Student: The target is a SAF domain-containing protein from Lachnospiraceae: MVLADDITKTDEVMDKYLNGYQVTSFAAESFPGGVNGSLRKGDIVNVYALDPATEVLTLMAENVYVADVYDNAGNKVSTPEEIATSFTIYVTDEEVEQINLAVVYGGVQMYLIVE

The starting nanobody, numbered sequentially along the chain, is: EVQLVESGGGLVQAGESLRLSCAASGSIADADFAGWYRQPPGKQREGVAAIFRKGTTLYAESVKGRFAISKANAKNTVYLQMNSLRPEDTAVYYCKVVDDGLQYWGQGTQVTVSS

Tutor: All structures and binding changes here are computed predictions, not laboratory measurements.

Student: If Asp32Gly and Thr57Ala were made in the nanobody, would binding suffer?

Tutor: Yes, predicted binding suffers, and no reliable pose emerges, so both are dropped. In CDR1, Asp32 forms a salt bridge with target Lys41 and hydrogen bonds to target Tyr65 and Tyr90, which glycine cannot do. Thr57 in CDR2 bonds to target Glu115 through the backbone, which alanine retains, so I suspect Asp32Gly more.

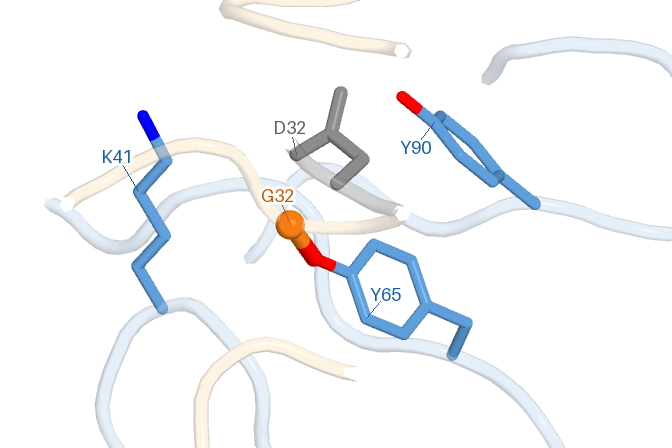
Asp32Gly, with the old side chain gray, the new one orange, and target Lys41, Tyr65 and Tyr90 blue. These views use one predicted model apiece and draw its polar contacts as dashes; the discussion ignores those that don't recur across predictions.

Student: If we make Leu58Phe and Gly101Pro, do we lose affinity?

Tutor: No, predicted affinity is about the same, and the parent sequence stays. Position 58 in CDR2 trades target Met14 for Val13, Ile44 and Asn63, perhaps an even exchange. In CDR3, Gly101 only grazes target Tyr21 and Tyr90, and proline makes no lasting contact.

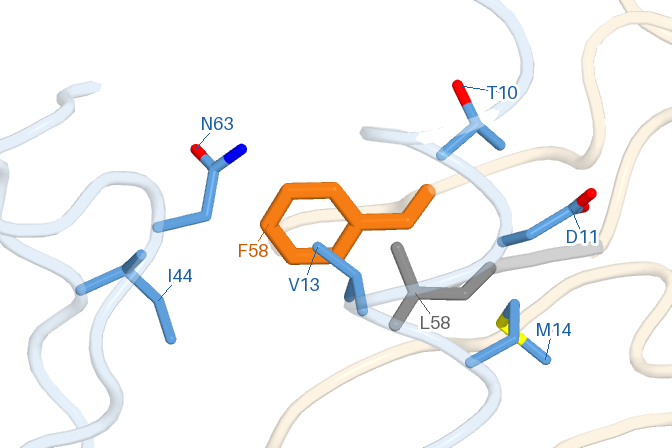
Leu58Phe beside target Val13, Met14, Ile44 and Asn63.

Student: How does Ala50Val with Thr56Tyr stack up against the parent sequence?

Tutor: Far ahead in predicted binding, so it becomes the parent sequence. In CDR2, Val50 reaches the target's helical Met14 and Leu18, where alanine had no steady contact. Tyr56 keeps threonine's contacts with target Ile44 and Glu115, adds Ile113 and hydrogen bonds to Asn63. Both plausibly cover more hydrophobic surface, but their shares cannot be separated.

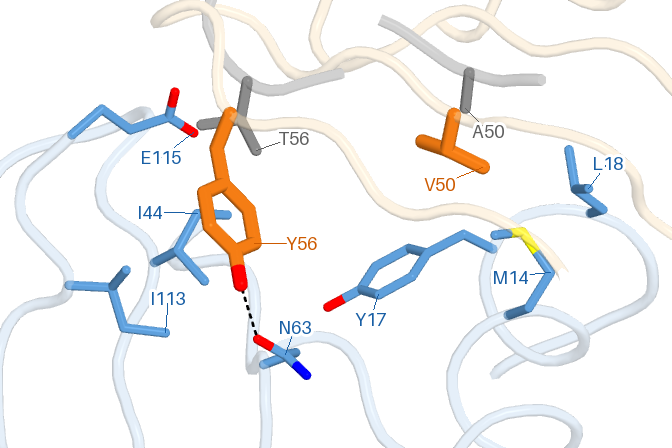
Thr56Tyr and Ala50Val with target Met14, Leu18, Ile44, Asn63, Ile113 and Glu115.

Student: Does a variant with Lys96Tyr and Gln103Trp gain or lose affinity?

Tutor: It gains predicted affinity, and both CDR3 edits carry forward. Lys96 bonds to the backbone of target Tyr17 and Leu18; tyrosine keeps the first bond and lies against both residues. Gln103 merely brushes target Tyr21, whereas tryptophan covers Tyr17, Leu18, Gly20 and Tyr21. Broad rings seem to suit this nonpolar helix end, where the binder's Arg45 and Trp105 now also meet target Leu18.

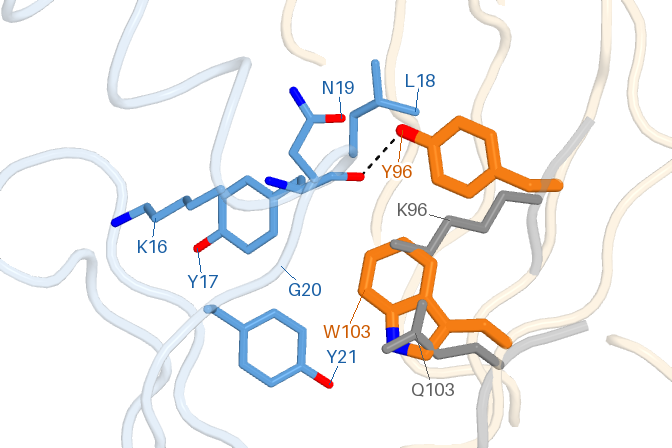
Lys96Tyr and Gln103Trp with target Tyr17, Leu18, Gly20 and Tyr21.

Student: Is this binder improved by Phe33Trp and Phe52Met?

Tutor: It appears not; predicted binding is far worse, so neither is kept. Phe33 in CDR1 touches target Tyr17, Tyr21 and Tyr90, while Phe52 in CDR2 touches target Tyr17, Ile44 and Tyr65. Enlarging one ring and removing the other may disrupt this aromatic cluster, though no dependable pose shows how.

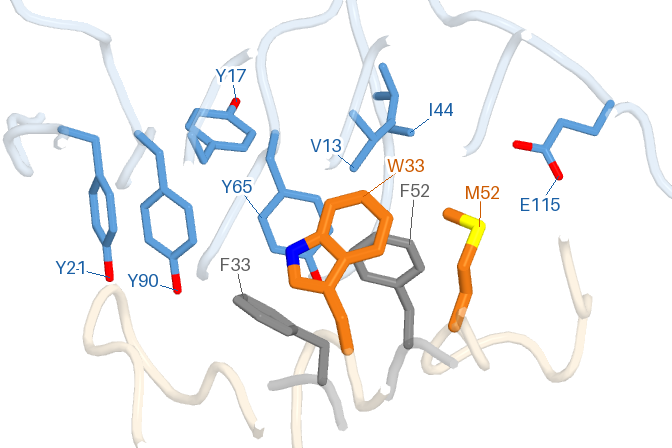
Phe33Trp and Phe52Met among target Tyr17, Tyr21, Ile44, Tyr65 and Tyr90.

Student: Before I order Tyr59Leu, Gly101Pro and Leu102Lys together, do they hurt binding?

Tutor: No, they are predicted to help, and all three join the parent sequence. Their own contacts hardly explain it: position 59 in CDR2 goes from grazing target Met14 to grazing Thr10 and Met14, while Pro101 and Lys102 have no steady partners. The binder's Asp100, however, gains a hydrogen bond to target Tyr21 and contact with Tyr90, so CDR3 may sit more favorably.

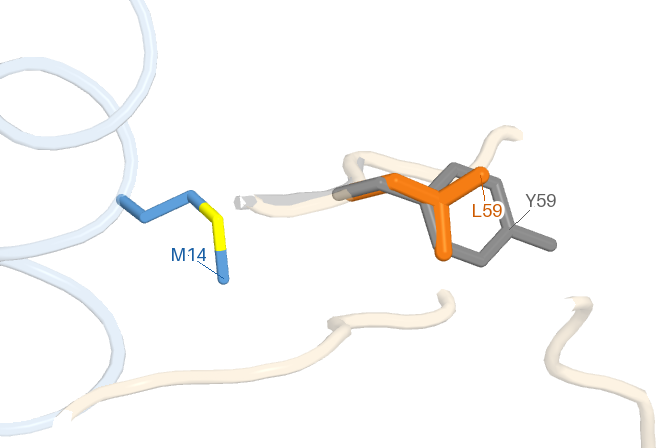
Tyr59Leu near target Met14.

Student: If Asp32Trp, Phe52Leu and Leu59Val were made, would binding suffer?

Tutor: Yes, severely in the prediction, with no trustworthy pose, so the parent sequence stands. Tryptophan cannot keep Asp32's salt bridge to target Lys41, and leucine lacks Phe52's flat face against target Tyr17 and Tyr65. Either could matter more than shortening the lightly engaged Leu59.

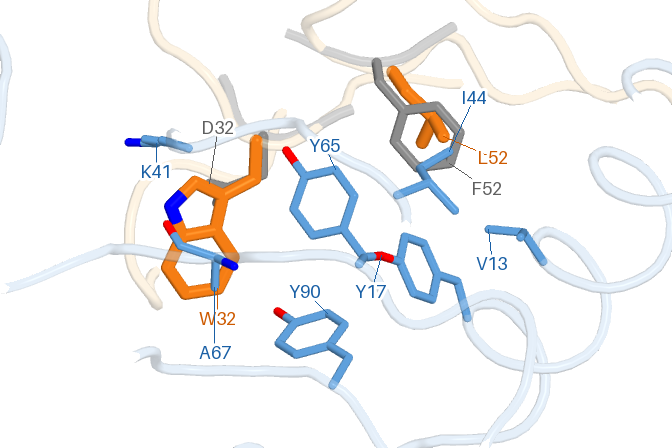
Asp32Trp and Phe52Leu with target Tyr17, Lys41, Ile44 and Tyr65.

Student: If we make Phe33Leu and Leu58Phe, do we lose affinity?

Tutor: Yes, predicted affinity falls, and we keep neither. Leu33 holds target Tyr17 but loses Tyr21 and Tyr90. Phe58 swaps target Tyr17 for Val13 and Met14, and the binder's Tyr56 loses its bond to target Asn63. Leu58Phe was tolerated earlier, which points toward position 33, although the parent sequence differed then.

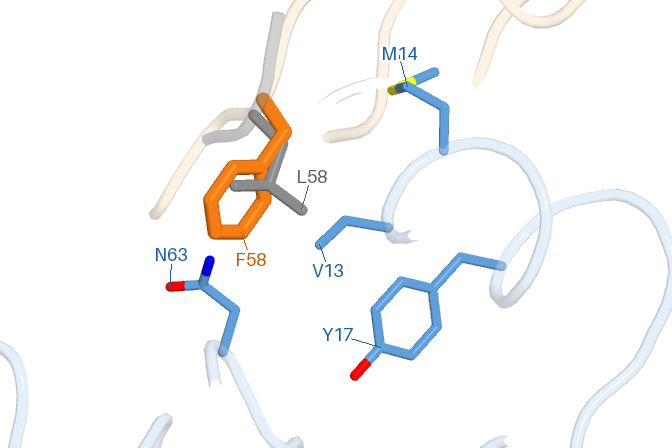
Leu58Phe with target Val13, Met14, Tyr17 and Asn63.

Student: How does Phe52Ile with Trp103Leu compare with the parent sequence?

Tutor: Far behind in predicted binding, without a credible pose, so it is set aside. Both original rings lean on target Tyr17, and Trp103 extends across to target Tyr21. The replacements are hydrophobic too, suggesting that size or shape matters at one or both positions.

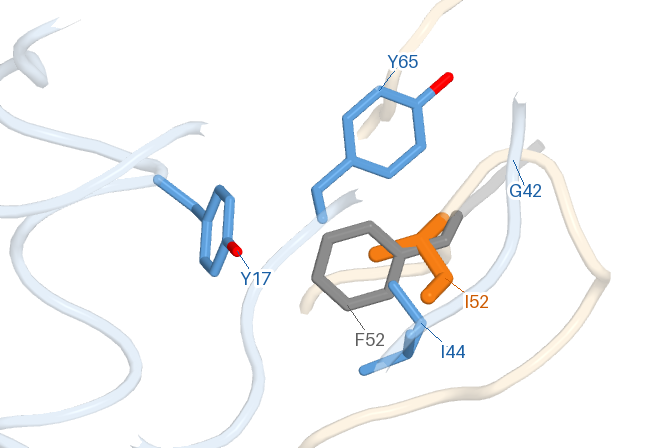
Phe52Ile, overlaid on the earlier design's pose, with target Tyr17, Ile44 and Tyr65.

Student: Does combining Phe33Trp and Phe52Trp gain or lose affinity?

Tutor: It loses predicted affinity, so both phenylalanines stay. Trp52 keeps the same partners, and Trp33 adds target Tyr65 and a bond to the backbone of target Tyr17. Yet the binder's Leu58 loses target Tyr17, and its Asp100 no longer rests against target Tyr21. The larger rings may displace their neighbors.

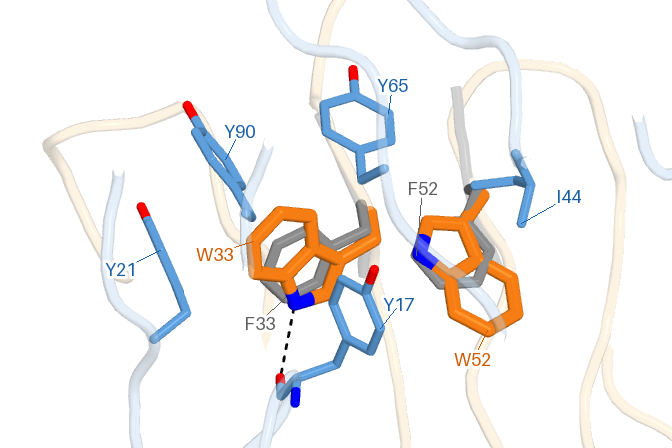
Phe33Trp and Phe52Trp with target Tyr17, Tyr21, Ile44, Tyr65 and Tyr90.

Student: Is the binder improved by Leu58Gly and Asp100Tyr?

Tutor: It appears not; predicted binding drops sharply and the pose changes, so both are discarded. Gly58 gives up target Tyr17 and Asn63, only skimming the helix. Tyr100 touches target Val23 and Tyr90 but lacks aspartate's hydrogen bond to Tyr21. Either loss might loosen the original arrangement.

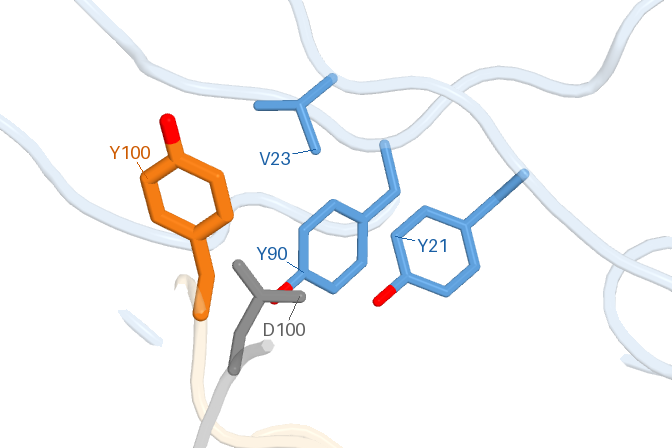
Asp100Tyr with target Tyr21, Val23 and Tyr90.

Student: Before Phe33His and Lys54Trp go on the order sheet, do they hurt binding?

Tutor: Yes, predicted binding suffers badly and no pose is convincing, so we leave them off. Histidine puts a smaller, more polar ring among the target's tyrosines. In CDR2, Lys54 lies against target Gly42 and forms a salt bridge with Asp43, a pairing tryptophan cannot make.

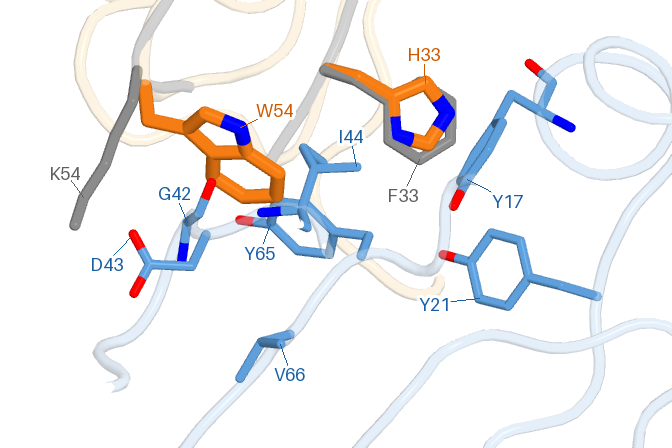
Lys54Trp and Phe33His, overlaid on the earlier design's pose, with target Tyr17, Tyr21, Gly42 and Asp43.

Student: Would binding suffer with Tyr56Arg, Leu58Tyr and Tyr96Lys?

Tutor: Yes, it is predicted to be far weaker, and none carries forward. Arg56 still touches target Ile44, Ile113 and Glu115 but loses the bond to Asn63. Tyr58 picks up that bond while leaving target Tyr17, and Lys96 also abandons Tyr17, holding only Leu18. Uncovering target Tyr17 may be the larger cost.

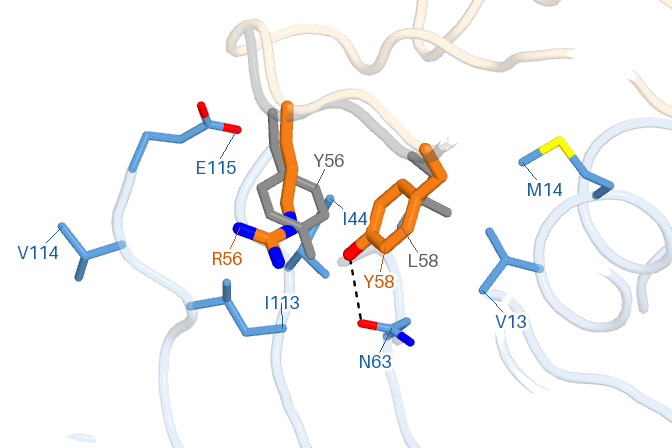
Tyr56Arg and Leu58Tyr with target Val13, Ile44, Asn63, Ile113 and Glu115.

Student: Do we lose affinity with Phe52Asp and Trp103Tyr?

Tutor: Yes, predicted affinity falls steeply and the pose is uncertain, so the parent sequence remains. Aspartate would bury a charge where Phe52 meets target Tyr17, Ile44 and Tyr65. Tyrosine may cover less of the helix end than Trp103, but this pairing cannot tell us.

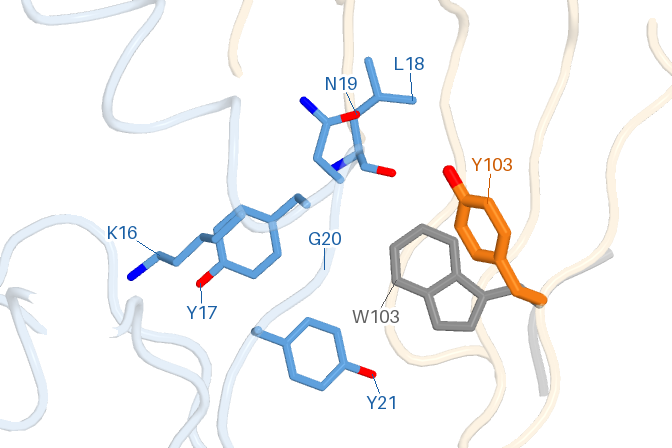
Trp103Tyr, overlaid on the earlier design's pose, with target Tyr17, Leu18, Gly20 and Tyr21.

Student: How does Phe52Tyr with Tyr96Met stack up?

Tutor: Far behind the parent sequence in predicted binding, so neither is adopted. Tyr52 keeps its partners and adds a hydrogen bond to target Tyr17. Met96, though, scarcely reaches target Tyr17, losing the backbone bond and the Leu18 contact. That makes position 96 the likelier cause.

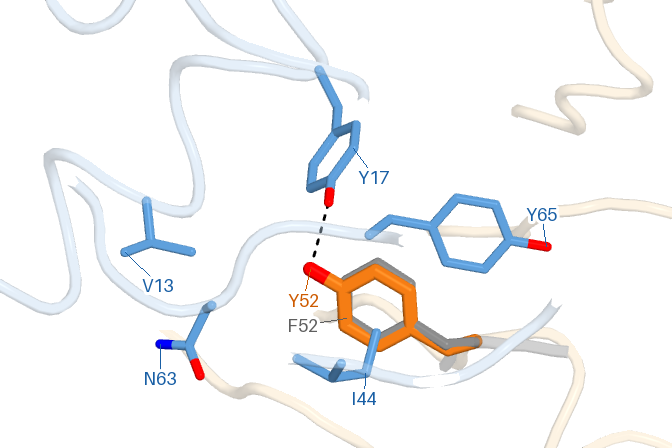
Phe52Tyr with target Tyr17, Ile44 and Tyr65.

Student: Does the Tyr56Pro and Tyr96Arg variant gain or lose affinity?

Tutor: It loses a great deal of predicted affinity and is dropped. Pro56 keeps target Ile44 and Glu115 but loses Ile113 and Asn63. Arg96, like lysine, holds target Leu18 without Tyr17. A flexible chain seems a poor substitute for the ring there, though both edits may contribute.

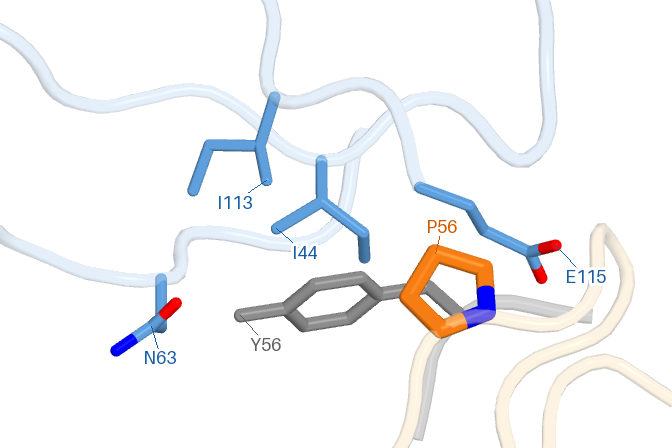
Tyr56Pro with target Ile44, Asn63, Ile113 and Glu115.

Student: Is the binder improved by Arg53Ser and Trp103Gln?

Tutor: It appears not; predicted binding is far worse, so neither stays. In CDR2, Ser53 removes a like charge near target Lys41, but also arginine's close contact with Lys41 and Gly42. Gln103 only brushes target Tyr21, giving up tryptophan's broad coverage. Any electrostatic relief appears outweighed by the lost surface.

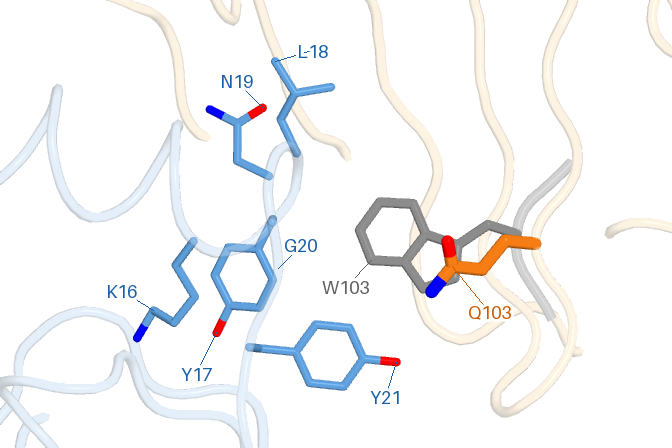
Trp103Gln with target Tyr17, Leu18, Gly20 and Tyr21.

Student: Which design is best overall, and what does this target want?

Tutor: The sixth round's design, predicted to bind far better than the start, carries Ala50Val, Thr56Tyr, Tyr59Leu, Lys96Tyr, Gly101Pro, Leu102Lys and Gln103Trp: EVQLVESGGGLVQAGESLRLSCAASGSIADADFAGWYRQPPGKQREGVAVIFRKGYTLLAESVKGRFAISKANAKNTVYLQMNSLRPEDTAVYYCYVVDDPKWYWGQGTQVTVSS

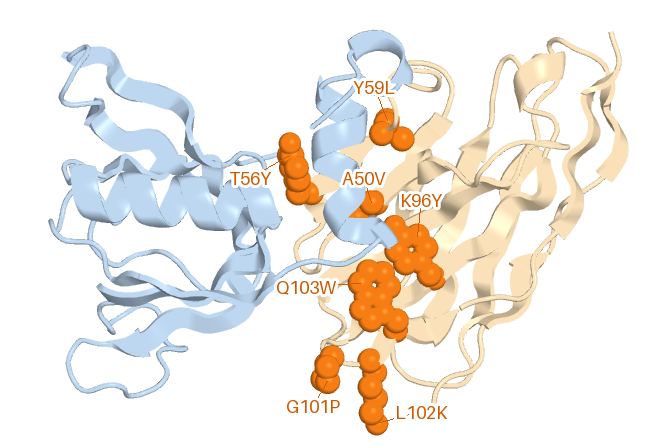
The final complex, with the target pale blue, the binder pale orange and side chains that differ from the start as orange spheres.

Tutor: The predictions favor surrounding target Tyr17, Leu18 and Tyr21 with binder rings: phenylalanine at 33 and 52, tyrosine at 96 and tryptophan at 103, supported by hydrophobic Val50 and Leu58. The binder's Tyr56 suits target Ile44 and Ile113 while bonding to Asn63. Around these, the predictions favor keeping binder Asp32 for target Lys41, Lys54 for target Asp43, and Asp100 for target Tyr21.

Since the edits came in groups, individual preferences remain inferences. The patterns to avoid are replacing those rings with smaller, flexible or charged side chains, enlarging both phenylalanines together, and removing the salt bridges.